# Side-chain changes in a minibinder against Spo0A

Target, the Bacillota sporulation initiation factor Spo0A C-terminal domain-containing protein: MDKLEGLLFRFGIYRCQEGYDCILAAMELVEEDETLLKRLIGGLYPAAAARCGNTRTSVERNIRTSIAKAWDANPGYFSKIAHRSITQPPTAGDFLCMLHEYLREQKARK

Starting binder, 82 residues: LKFLKSITPEQRAEARRRYERMRRRAERDGFTLGQKHAQAVKIIDDVLGDDAADELRREAQREPNEEAVSDATIATLERVVA

Modelled complex:
Amino acid sequence: MDKLEGLLFRFGIYRCQEGYDCILAAMELVEEDETLLKRLIGGLYPAAAARCGNTRTSVERNIRTSIAKAWDANPGYFSKIAHRSITQPPTAGDFLCMLHEYLREQKARK
Amino acid sequence: LKFLKSITPEQRAEARRRYERMRRRAERDGFTLGQKHAQAVKIIDDVLGDDAADELRREAQREPNEEAVSDATIATLERVVA
Repeated sequence: MDKLEGLLFRFGIYRCQEGYDCILAAMELVEEDETLLKRLIGGLYPAAAARCGNTRTSVERNIRTSIAKAWDANPGYFSKIAHRSITQPPTAGDFLCMLHEYLREQKARK
Repeated sequence: LKFLKSITPEQRAEARRRYERMRRRAERDGFTLGQKHAQAVKIIDDVLGDDAADELRREAQREPNEEAVSDATIATLERVVA
């Protein structure tokens, strides 16, 4: 959680954005069950919405809005975190997957 | 912010060089506030390290909105280079 919040801050995704808590809720759920990354609309987004007090459709939209702001502020950071060339803003699902992979790498390096 | 008390002369000089370069680019290219914020965080992270960036994150995000968070971040970098 603290590592995730540091990552979001470096992306330019702030606590005051609607997408911030949506990302935290989604990532907590992914840490419990990573197969949710393959079931966004039918699984992850409804569950994240319940956890953070949003609607299912607003979760995806809020995350997408935060991604767009991060892309405008710091597009190069996406490539750094993904360890590959990212040439356009990722989808909400791809972004959450990217965060999950990065955080798993950090835990494995312990 | 505890990291402000432990900045070495070498770190300050490097942060100042990066800050002045960032200022020139921002003026030339018309950086948004978000772009200035991202550059300021990058400078603090690269020059002072993760712990300083995390202190900055916790302090700046006490502000109630994006504009204020970004302003606090930039002000912190200005204190680093002062």

The binder's third, fourth and fifth helices face a site combining aromatic Phe9 and Tyr14, acidic Asp2 and Glu5, and basic Arg10, Arg15 and Lys69. All structures and binding effects here come from models, not experiments. Each variant changes the incumbent, the best binder so far, and is compared with it.

## Arginine 58 to aspartate

Binder Arg58 forms a salt bridge with target Asp2. This change is worth a look, because it leaves predicted binding about level. Asp58 pairs with target Arg15 instead, so one ion pair may offset the other. The starting design remains the incumbent.

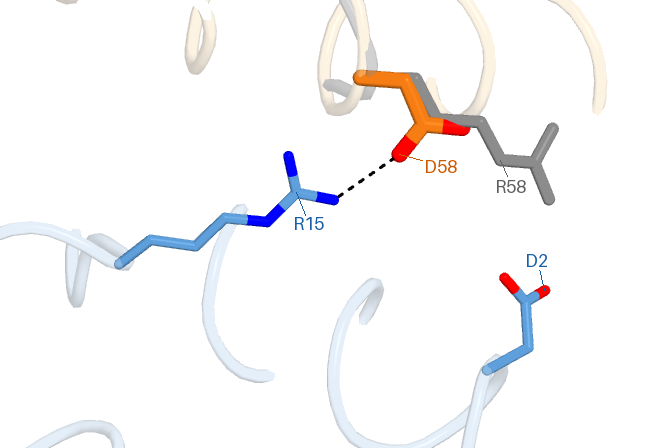
Arginine 58 to aspartate beside target Asp2 and Arg15, with the old side chain gray, the new one orange and target residues blue. Each close-up shows one of several predicted models, with close polar atoms joined by dashes; a bond that most other predictions lack is treated as absent in the text.

## Glycine 34 to alanine, alanine 53 to valine

Gly34 grazes target Tyr14 and Ala73, while Ala53 grazes target Phe9 and Arg10. With both changes, predicted affinity rises, making this the incumbent. Val53 packs against Phe9 and Arg10, and alanine generally suits a helix better than glycine. Either could contribute.

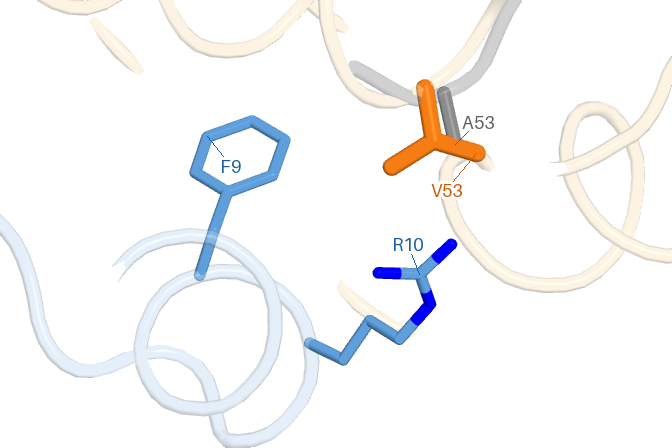
Alanine 53 to valine, with target Phe9 and Arg10.

## Histidine 37 to phenylalanine, arginine 57 to isoleucine

His37 lies against target Phe9 and Tyr14, hydrogen-bonding to the latter. Arg57 touches Phe9 and pairs with target Asp2 and Glu5. The modelled interaction loses much of its strength, and the incumbent stays. Phe37 gains target Gly12 but lacks the hydrogen bond, while Ile57 retains only Phe9. The missing salt bridges are a plausible cost.

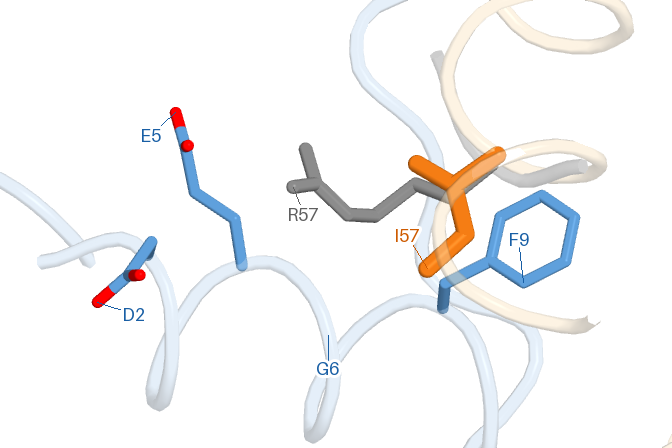
Arginine 57 to isoleucine, with target Asp2, Glu5, Gly6 and Phe9.

## Histidine 37 to phenylalanine, glutamine 61 to asparagine

His37 again starts against target Phe9 and Tyr14. Gln61 touches target Phe9 and Arg15 and hydrogen-bonds to the Arg15 backbone. With these changes, affinity will probably increase, and both carry forward. Phe37 covers Phe9, Gly12 and Tyr14, the shorter Asn61 keeps the backbone bond, and binder Ala60 now meets Phe9. Since Phe37 appears here too, the previous loss probably stems from Ile57.

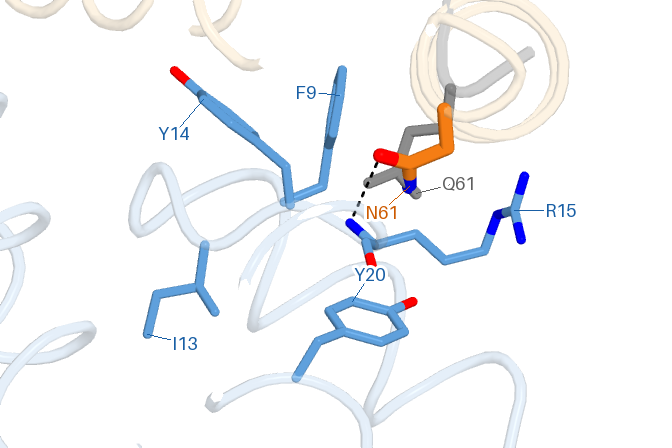
Glutamine 61 to asparagine, with target Phe9, Tyr14 and Arg15.

## Aspartate 45 to tyrosine, asparagine 61 to leucine

Asp45 pairs with target Arg10, and Asn61 bonds to the target's Arg15 backbone. Computationally, this variant binds far less favorably and is dropped. It has no reliable placement on the target. Both polar interactions may be lost, but no contacts can be read to confirm that.

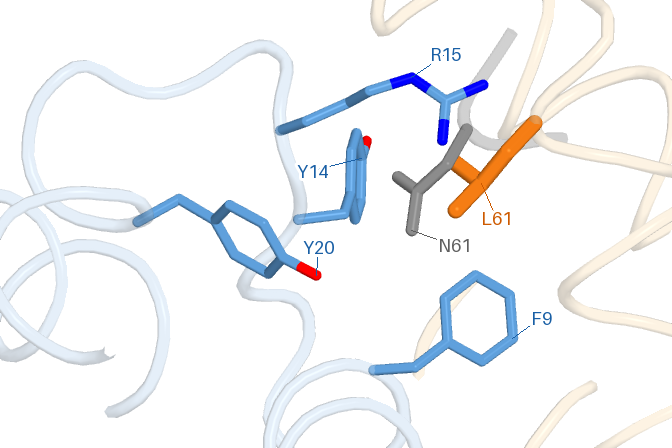
Asparagine 61 to leucine, with target Phe9, Tyr14, Arg15 and Tyr20.

## Valine 53 to arginine, valine 69 to isoleucine

Val53 rests on target Arg10, and Val69 on target Tyr14. The pair merits a look, because it severely impairs predicted binding. Ile69 keeps its contact, but Arg53 brings positive charge beside Arg10, whose salt bridge with binder Asp50 disappears. Repulsion is the likely problem, and both valines stay.

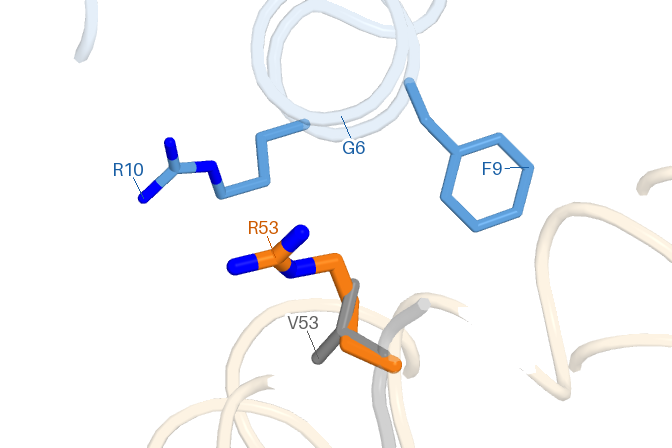
Valine 53 to arginine, with target Gly6, Phe9 and Arg10.

## Arginine 57 to serine

Arg57 pairs with target Asp2 and Glu5 and lies against Phe9. With this change, computed affinity falls, so arginine stays. Ser57 retains only Phe9, and binder Gln61's replacement keeps the rest of the helix as before, while binder Ser70 loses its bond to target Tyr14. A new salt bridge from binder Asp54 to target Arg10 apparently cannot make up for the lost ones.

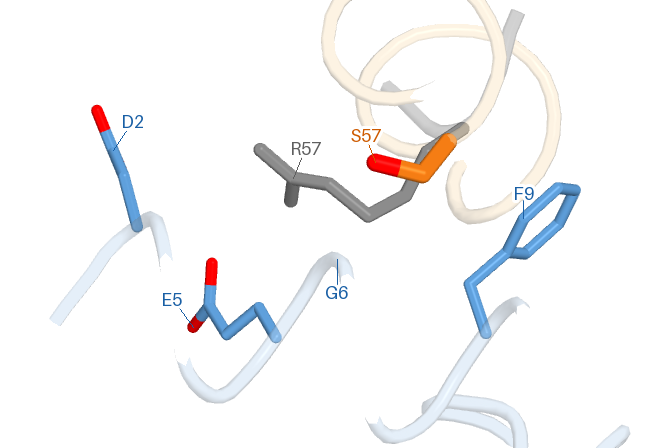
Arginine 57 to serine, with target Asp2, Glu5, Gly6 and Phe9.

## Aspartate 45 to proline, valine 53 to tyrosine

Asp45 and Val53 both meet target Arg10, through charge and packing respectively. The predicted interaction weakens sharply, and the incumbent stands. No dependable binding arrangement emerges. Proline removes the charge and may distort the third helix, while tyrosine may crowd Arg10.

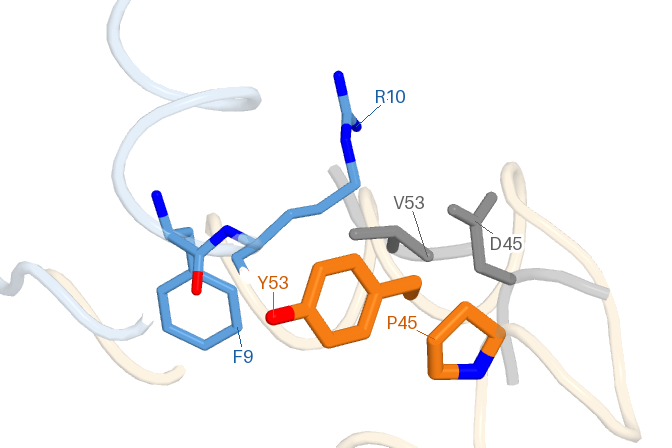
Valine 53 to tyrosine and aspartate 45 to proline, with target Phe9 and Arg10.

## Phenylalanine 37 to aspartate, asparagine 61 to tryptophan

Phe37 covers target Phe9, Gly12 and Tyr14, and Asn61 holds target Arg15. With these changes, affinity will probably stay put, so the incumbent does too. Asp37 trades packing for a hydrogen bond to Tyr14, while Trp61 lies against Arg15 with a backbone hydrogen bond. The changes may compensate for each other, though the contacts do not settle this.

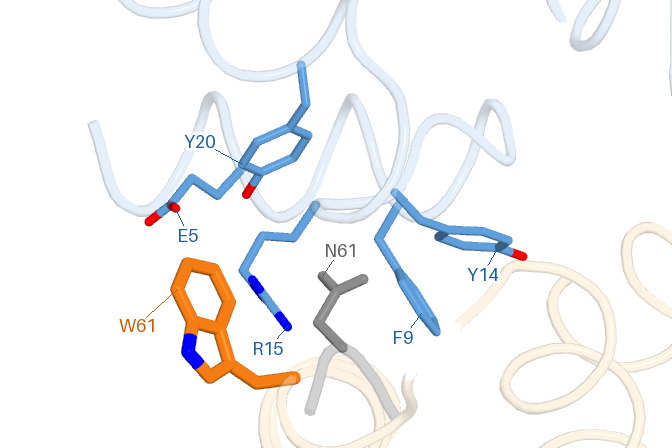
Asparagine 61 to tryptophan, with target Phe9, Tyr14 and Arg15.

## Phenylalanine 37 to tryptophan, valine 53 to glutamine

Phe37 sits against target Phe9, Gly12 and Tyr14, and Val53 against target Arg10. Computationally, the variant binds less favorably and is set aside. Gln53 still touches Arg10. Trp37 reaches further across the target, but binder Gln35 and Ala38 lose target Ala73, and binder Val41 loses Phe9. The larger ring may displace its neighbors.

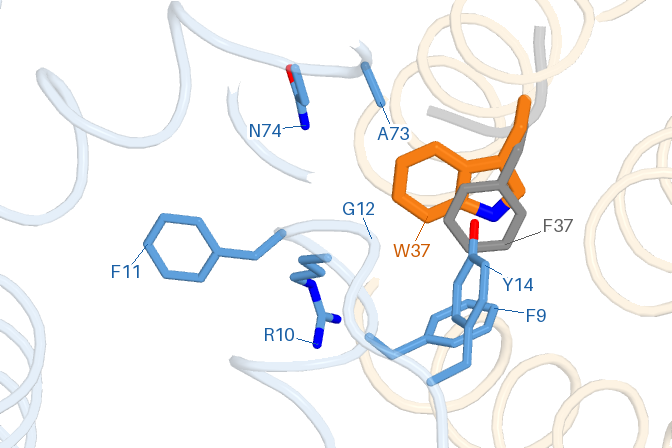
Phenylalanine 37 to tryptophan, with target Phe9, Gly12, Tyr14 and Ala73.

## Valine 69 to alanine, threonine 73 to leucine

Val69 packs against target Tyr14, while Thr73 only brushes target Phe9. These changes deserve a look, because they greatly weaken modelled binding. Both new residues keep the same partners, although binder Ser70 loses its bond to Tyr14. Thinner packing there may matter, but the contacts hardly explain so large a drop. Neither change is kept.

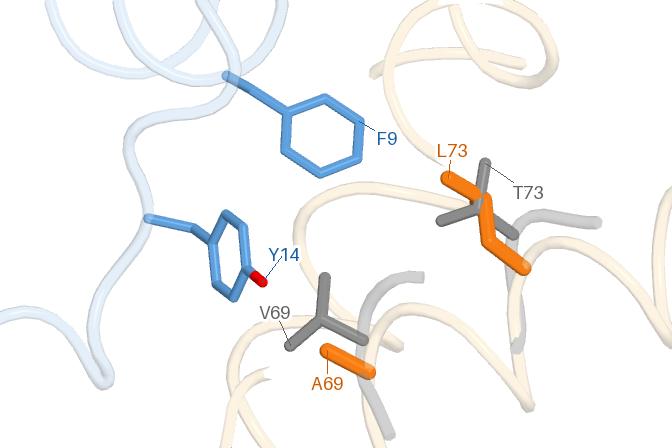
Valine 69 to alanine and threonine 73 to leucine, with target Phe9 and Tyr14.

## Leucine 56 to phenylalanine

Leu56 lies against target Phe9. With this change, predicted affinity declines, so leucine stays. Phe56 touches the same residue, while binder Ser70 loses its bond to target Tyr14. The extra bulk may shift the interface.

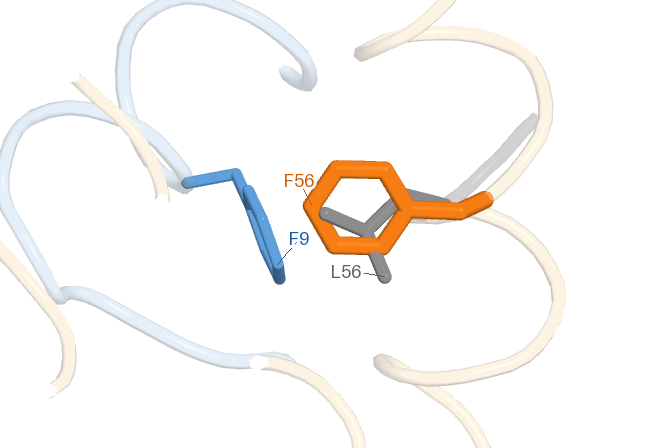
Leucine 56 to phenylalanine, with target Phe9.

## Serine 70 to glutamine

Ser70 hydrogen-bonds to target Tyr14. The modelled interaction gains strength, and this variant becomes the incumbent. Gln70 keeps the bond and also packs against the tyrosine. Its longer side chain probably helps by doing both jobs.

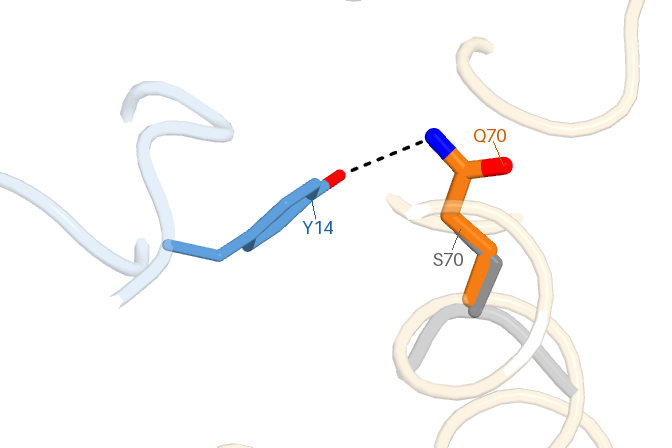
Serine 70 to glutamine, with target Tyr14.

## Alanine 34 to glutamate, asparagine 61 to glutamine

Ala34 touches target Ala73, and Asn61 bonds to the target's Arg15 backbone. With these changes, affinity will probably decrease, so neither is adopted. Glu34 still meets Ala73, while Gln61 keeps the bond and adds target Phe9 and Tyr14. The contacts offer no clear explanation, though Glu34 has no charged partner.

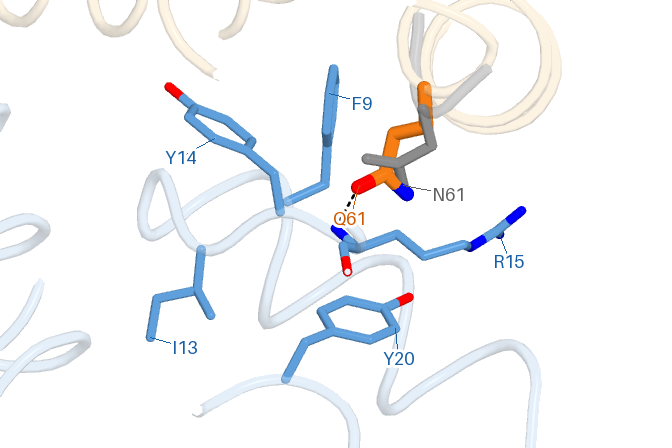
Asparagine 61 to glutamine, with target Phe9, Tyr14 and Arg15.

## Phenylalanine 37 to methionine, arginine 57 to tyrosine

Phe37 spans target Phe9, Gly12 and Tyr14. Arg57 pairs with target Asp2 and touches Glu5 and Phe9. Computationally, the variant compares unfavorably with the incumbent, which stays. Met37 misses Gly12, Tyr57 trades the salt bridge for a bond to Asp2's backbone, and binder Gln70 loses its bond to Tyr14. Either change could be responsible.

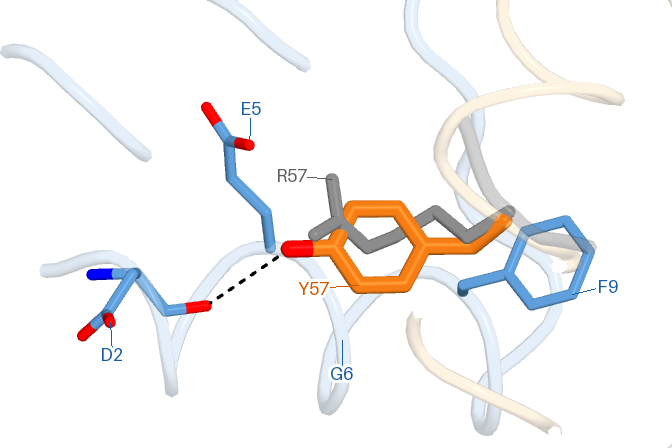
Arginine 57 to tyrosine, with target Asp2, Glu5, Gly6 and Phe9.

## Phenylalanine 37 to leucine

Phe37 contacts target Phe9, Gly12 and Tyr14. This change is worth examining, because it impairs predicted binding. Leu37 reaches only Tyr14, and binder Gln70 loses contact with that tyrosine. The flat ring seems to fit this patch better than leucine's branched chain, and it stays.

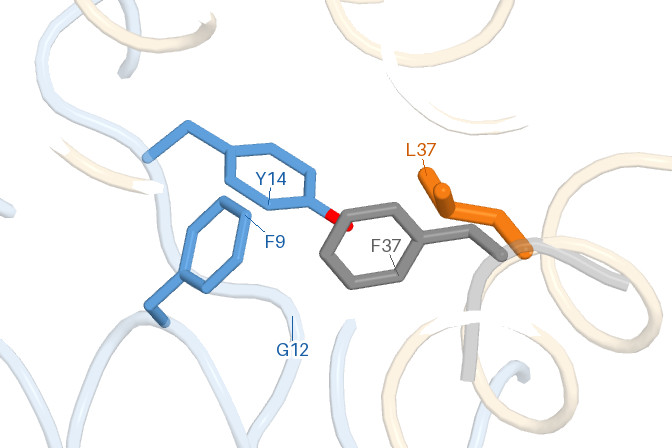
Phenylalanine 37 to leucine, with target Phe9, Gly12 and Tyr14.

## Leucine 1 to methionine, valine 53 to alanine

Leu1 has no lasting target contact, while Val53 rests on target Arg10. With both changes, computed affinity falls steeply, and the incumbent holds. The variant cannot be placed with confidence. Lost packing at position 53 is the likelier cause, although the starting design has alanine there and still docks.

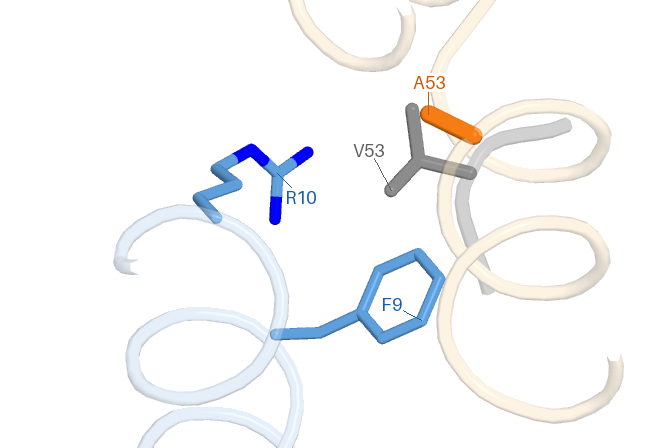
Valine 53 to alanine, with the variant laid onto the earlier design's pose beside target Phe9 and Arg10.

## The final design

The best design carries Ala34, Phe37, Val53, Asn61 and Gln70. It is predicted to bind far better than the start, with a confidently modelled interface.

Final sequence: LKFLKSITPEQRAEARRRYERMRRRAERDGFTLAQKFAQAVKIIDDVLGDDAVDELRREANREPNEEAVQDATIATLERVVA

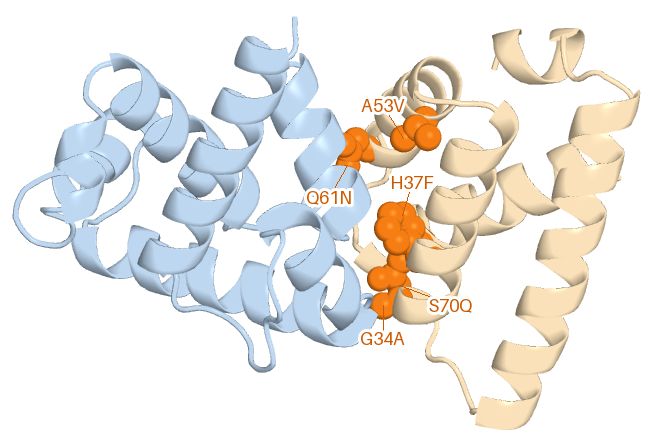
The final complex, with the target pale blue, the binder pale orange and side chains differing from the start as orange spheres.

## What this target wants

The predictions favor close packing around target Phe9 and Tyr14, supplied by binder Phe37, Val41, Leu56, Ala60 and Val69. Phenylalanine outperforms leucine at 37, though aspartate is tolerated alongside Trp61. Leucine beats phenylalanine at 56, and glutamine at 70 both packs and hydrogen-bonds against Tyr14.

Around that core, the models favor arginine at 57 facing target Asp2 and Glu5, aspartates at 45 and 50 with a compact valine at 53 facing target Arg10, and a backbone hydrogen bond from 61 to target Arg15. Position 58 accepts either charge. They disfavor uncharged residues at 57 and, on evidence from paired changes only, replacing Asp45 or Val53, especially with positive charge beside Arg10.